Engineer: The target is the ribonuclease P protein component from Saganbacteria: MKNKEFEEVYNQGQRFYSTFFTFVVLRSDCFAWGFVISKKHGSAVCRNKIKRRLRSIVDKIKGSLSNPFRVIVIPKPGINKFKFGELVEKFIEATRKAKLIS
The starting antibody Fv, numbered sequentially along each chain, is: VH: QVQLQESGGDLVKPGGSLRLSCAASGFDDDVDHMNWVRQAPGKGLEWLSSIFLIFGFTNYADSVKGRFTISRDNAKNSLYLQMNSLRAEDTAVYYCARTDMGLSDGPVFIYWGQGTLVTVSS VL: QSALTQPPSASGSPGQSVTISCTGTSSIQYGNFWLSWYQQHPGKAPKLMIYEVSKRPSGVPDRFSGSKSGNTASLTVSGLQAEDEADYFCSSIITANRWVFGGGTKLTVL

Analyst: Every structure here, and every gain, loss or tie, is computed rather than measured.

Engineer: What does VH F52Y+I54D+G106L do?

Analyst: The starting design has no reliable pose, so the old contacts are unknown. Predicted affinity is lower. The mutant cannot be placed either, leaving the drop unexplained.

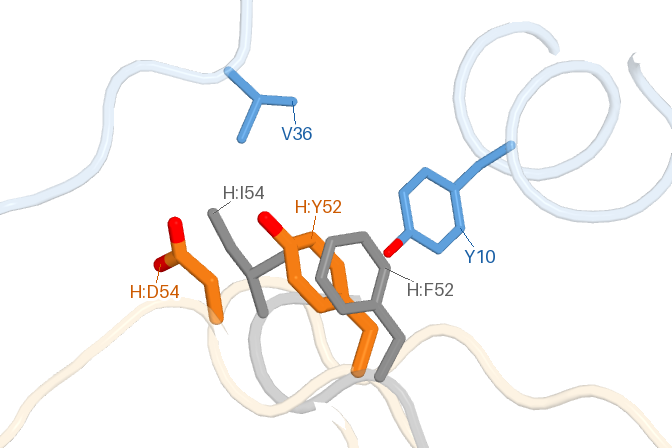
VH F52Y+I54D near target Y10 and V36, with old side chains gray, new ones orange and target residues blue. In every panel, a dashed line is a polar contact in that particular model; the text counts only contacts that most of the models share.

Engineer: And VL W34Y+T95N?

Analyst: Again the old contacts are unknown. This mutant comes out ahead in the prediction and becomes the working design. A pose emerges, with VL Y34 against target Y17 and VL N95 making no lasting contact. That suggests the tyrosine matters, though neither substitution is tested alone.

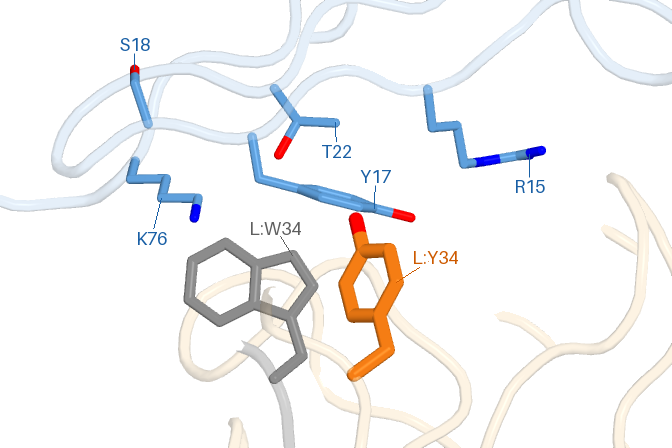
VL W34Y with target R15, Y17 and S18.

Engineer: What about VH D29N+V31L, in CDR-H1?

Analyst: VH D29 hydrogen-bonds to target S38 and the K39 backbone, while VH V31 touches target V36 and S38. Predicted affinity is far lower, and the pose becomes uncertain. Removing a negative charge beside target lysines may be responsible.

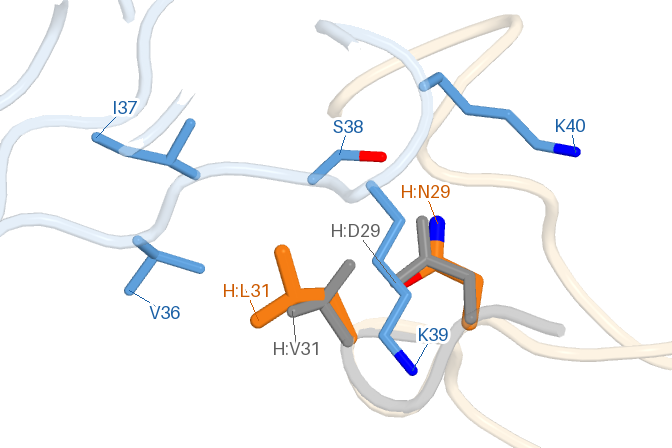
VH D29N+V31L overlaid on the earlier pose, near target V36, S38 and K39.

Engineer: How does VL I94L+A96T fare?

Analyst: In CDR-L3, VL I94 has no stable contact, and the VL A96 backbone hydrogen-bonds to target R15. The pair is predicted to strengthen binding and is kept. VL L94 stays unengaged and VL T96 only grazes target N11, so the contacts don't explain the gain.

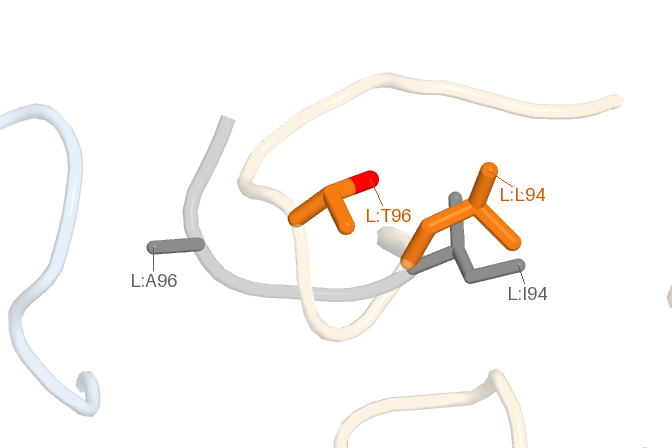
VL I94L+A96T, with the old binder overlaid on the new pose.

Engineer: What happens with VH H33E alone?

Analyst: VH H33 rests against target Y10 and hydrogen-bonds to it. The substitution is expected to enhance affinity and joins the working design. Glutamate preserves both interactions and adds a salt bridge to target R15. That charge pairing probably helps, even as VH D100 loses its bridge to target K40.

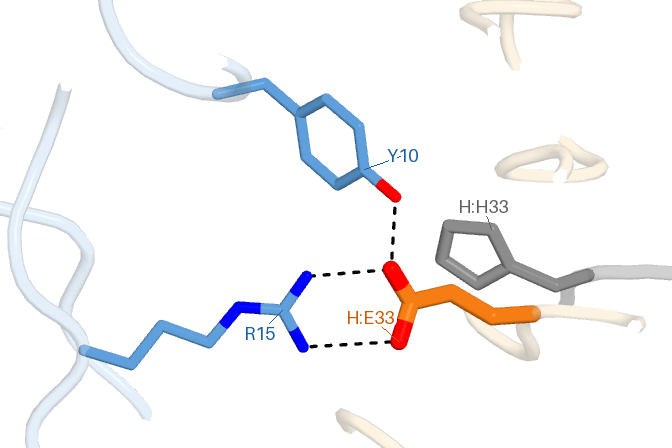
VH H33E beside target Y10 and R15.

Engineer: And VH T58A + VL Y30V?

Analyst: VH T58 brushes target N11, and the VL Y30 backbone hydrogen-bonds to target Q14. Predicted affinity is about the same, so the working design stays. VH A58 still brushes N11, while VL V30 loses contact, suggesting that the Q14 bond contributes little.

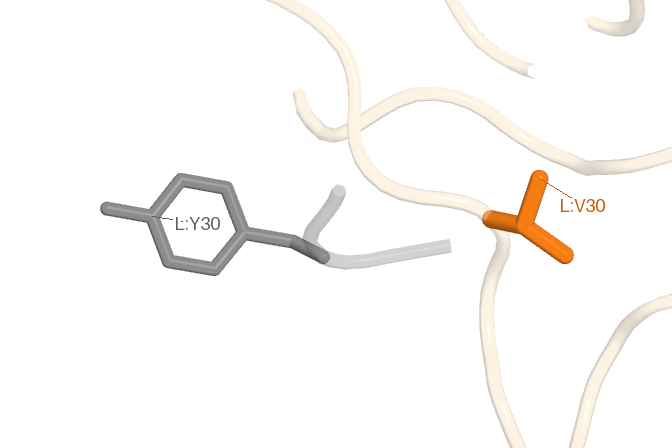
VL Y30V, with the old binder superimposed on the new pose.

Engineer: What about VH M101L+S104E, in CDR-H3?

Analyst: VH M101 lies against target Y10, R15 and I74, with a backbone hydrogen bond to T22. The VH S104 backbone bonds to target K76. The mutant comes out behind in the prediction. Leucine loses Y10, and glutamate trades the K76 bond for a salt bridge to target K40, which apparently doesn't repay the losses.

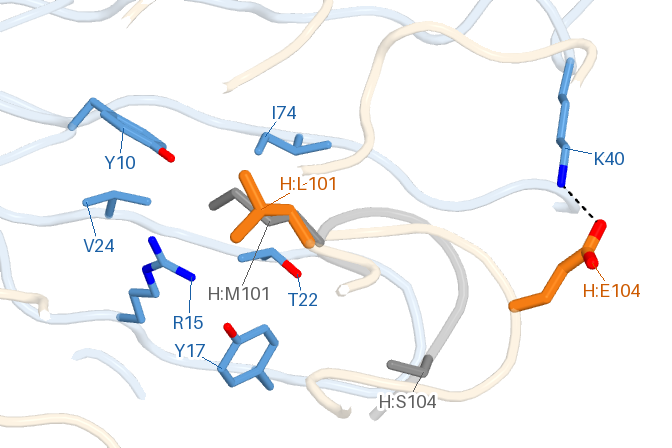
VH M101L+S104E among target Y10, R15, K40 and I74.

Engineer: And VH M101N with VL Y34L+N95E?

Analyst: VH M101 starts from those same contacts. VL Y34 touches target F16 and Y17 and hydrogen-bonds to the Y17 backbone, while VL N95 skims target Q12. This is predicted to weaken binding greatly. Asparagine merely grazes target K76, leucine retains only the Y17 packing, and glutamate finds no partner. Lost packing and hydrogen bonds are plausible causes.

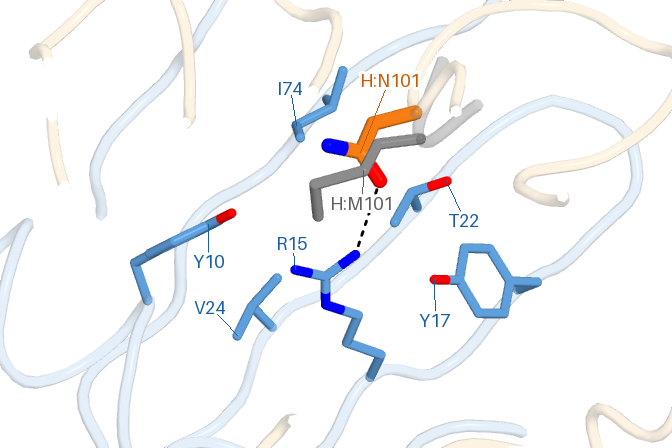
VH M101N near target Y10, R15, T22 and I74.

Engineer: How about VH T58S+G106A with VL T96R?

Analyst: VH T58 and VL T96 lightly touch target N11, as VH G106 does target Y17. The combination is expected to reduce affinity. Alanine settles against Y17, but serine and arginine make only glancing contacts. VH E33 loses its salt bridge to target R15, which may contribute.

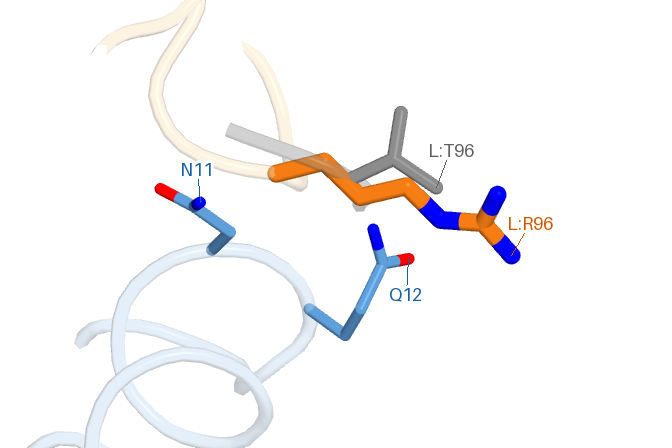
VL T96R beside target N11 and Q12.

Engineer: What does VH V31L+F55L+G106A give?

Analyst: VH V31 contacts target S38 and I74, VH F55 contacts target F6 and V36, and VH G106 skims target Y17. Predicted affinity is higher, and all three are carried forward. VH L31 keeps its partners, VH L55 keeps V36, and VH A106 packs against Y17. Elsewhere, VH F52 reaches target V36 and VH D29 pairs with target K40, though VH E33 loses its bridge. The overall fit may be better, but two of these substitutions also appear in losing mutants, so none earns sole credit.

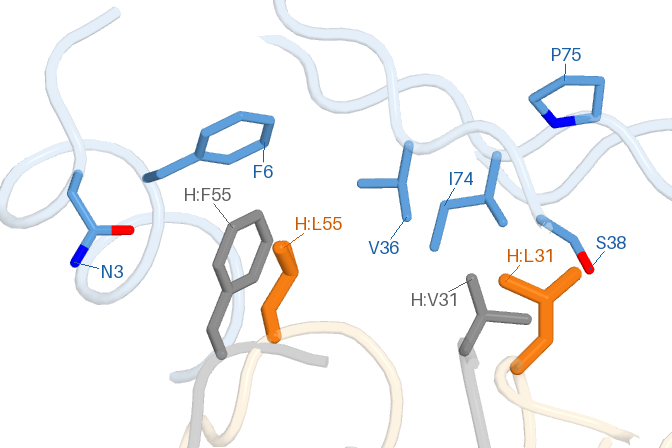
VH V31L+F55L with target F6, V36, S38 and I74.

Engineer: And VH F57M + VL N97W?

Analyst: VH F57, in CDR-H2, covers target F6, E7 and Y10. VL N97 touches target N11 and hydrogen-bonds to R15. The mutant falls far behind in the prediction. Methionine keeps the same neighbours, tryptophan packs against Y10 and R15 without the hydrogen bond, and VH T58 loses its backbone bonds to target E7 and N11. Added bulk seems a poor replacement for these polar contacts.

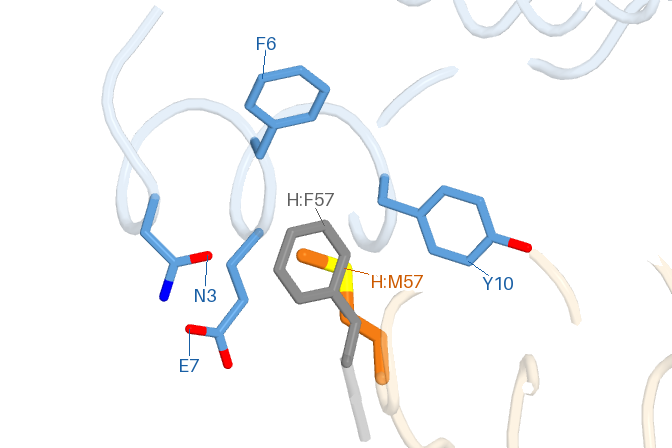
VH F57M against target F6, E7 and Y10.

Engineer: What about VH T58F + VL Y34F?

Analyst: VH T58 makes those two backbone bonds, and VL Y34 hydrogen-bonds to target K97 and the Y17 backbone. Predicted affinity is much lower. VH F58 loses the E7 bond, while VL F34 still touches Y17 but makes neither of tyrosine's bonds. The missing hydroxyl is a likely cost, though either substitution could contribute.

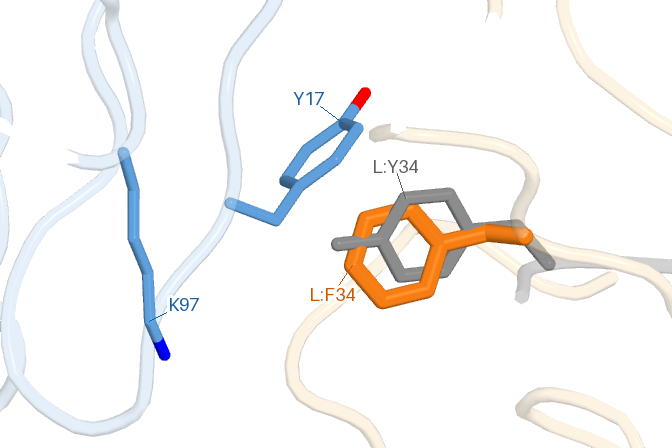
VL Y34F with target Y17 and K97.

Engineer: How does VH M101T+S104G do?

Analyst: By now VH M101 only grazes target T22 and K76, and VH S104 grazes K76. The pair is expected to enhance affinity and enters the working design. Threonine has no persistent contact and glycine still just brushes K76, so the contacts offer no clear reason.

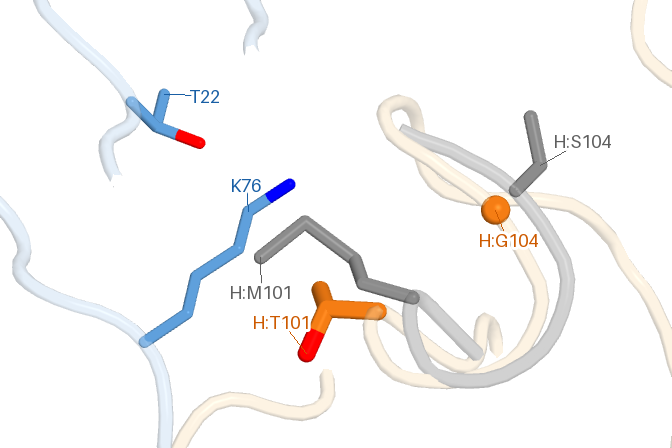
VH M101T+S104G near target T22 and K76.

Engineer: And VH F52N+F57P?

Analyst: VH F52 sits on target Y10 and V36, and VH F57 on target F6, E7 and Y10. This is predicted to weaken binding sharply. Asparagine hydrogen-bonds to Y10 but gives up V36, and proline loses E7. This largely hydrophobic patch probably prefers broad rings, and proline may also distort the loop.

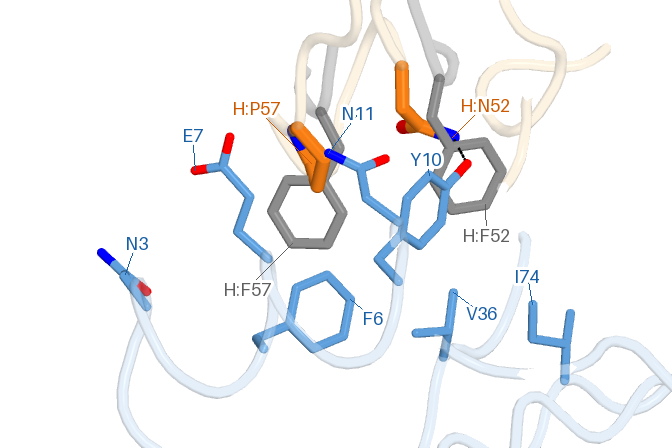
VH F52N+F57P facing target F6, E7, Y10 and V36.

Engineer: What does VH D30W do?

Analyst: VH D30 now hydrogen-bonds to target S38 and the K39 backbone. Predicted affinity is far lower. Tryptophan loses both bonds and hardly reaches S38, suggesting that this loop needs a compact hydrogen-bond acceptor.

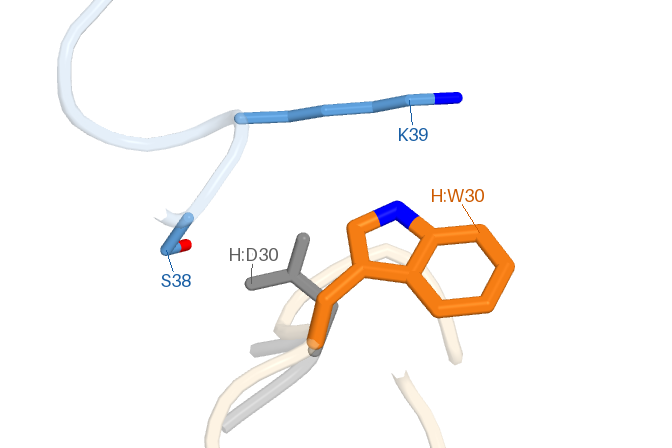
VH D30W beside target S38 and K39.

Engineer: Which design is best overall?

Analyst: The one carrying VH V31L+H33E+F55L+M101T+S104G+G106A and VL W34Y+I94L+T95N+A96T. Its predicted affinity is far higher than the starting design's, and its interface is confidently modelled: VH: QVQLQESGGDLVKPGGSLRLSCAASGFDDDLDEMNWVRQAPGKGLEWLSSIFLILGFTNYADSVKGRFTISRDNAKNSLYLQMNSLRAEDTAVYYCARTDTGLGDAPVFIYWGQGTLVTVSS VL: QSALTQPPSASGSPGQSVTISCTGTSSIQYGNFYLSWYQQHPGKAPKLMIYEVSKRPSGVPDRFSGSKSGNTASLTVSGLQAEDEADYFCSSILNTNRWVFGGGTKLTVL

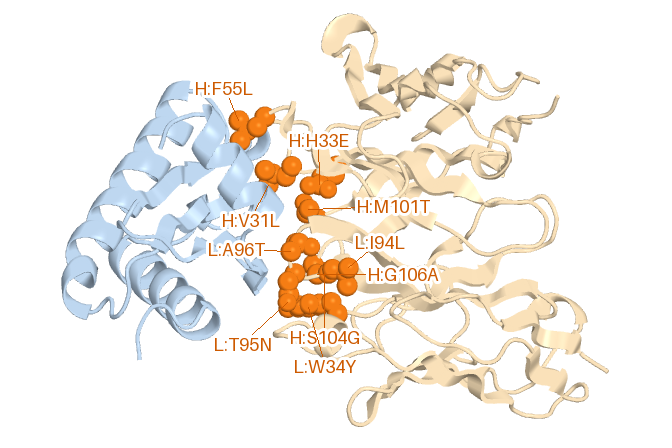
The final complex, with the target pale blue, the binder pale orange and side chains that differ from the start as orange spheres.

Engineer: What does this target want from a binder?

Analyst: The predictions favor aspartates at VH 28 to 30, facing target S38, K39 and K40, and glutamate at VH 33, bonded to target Y10. They favor aromatic VH F52 and F57 over target F6, Y10 and V36, with aliphatic VH L31, I54 and L55 against target I74 or V36. Target Y17 suits compact VH A106 and P107 alongside the ring and hydroxyl of VL Y34, while target N11 and R15 suit the amide of VL N97.

They argue against bulk at VH 30, removing the rings at VH 52 and 57, and giving up hydrogen bonding at VL 34 or 97. Only VH 30 and 33 are tested singly, so the other preferences are inferred from combined substitutions and modelled contacts.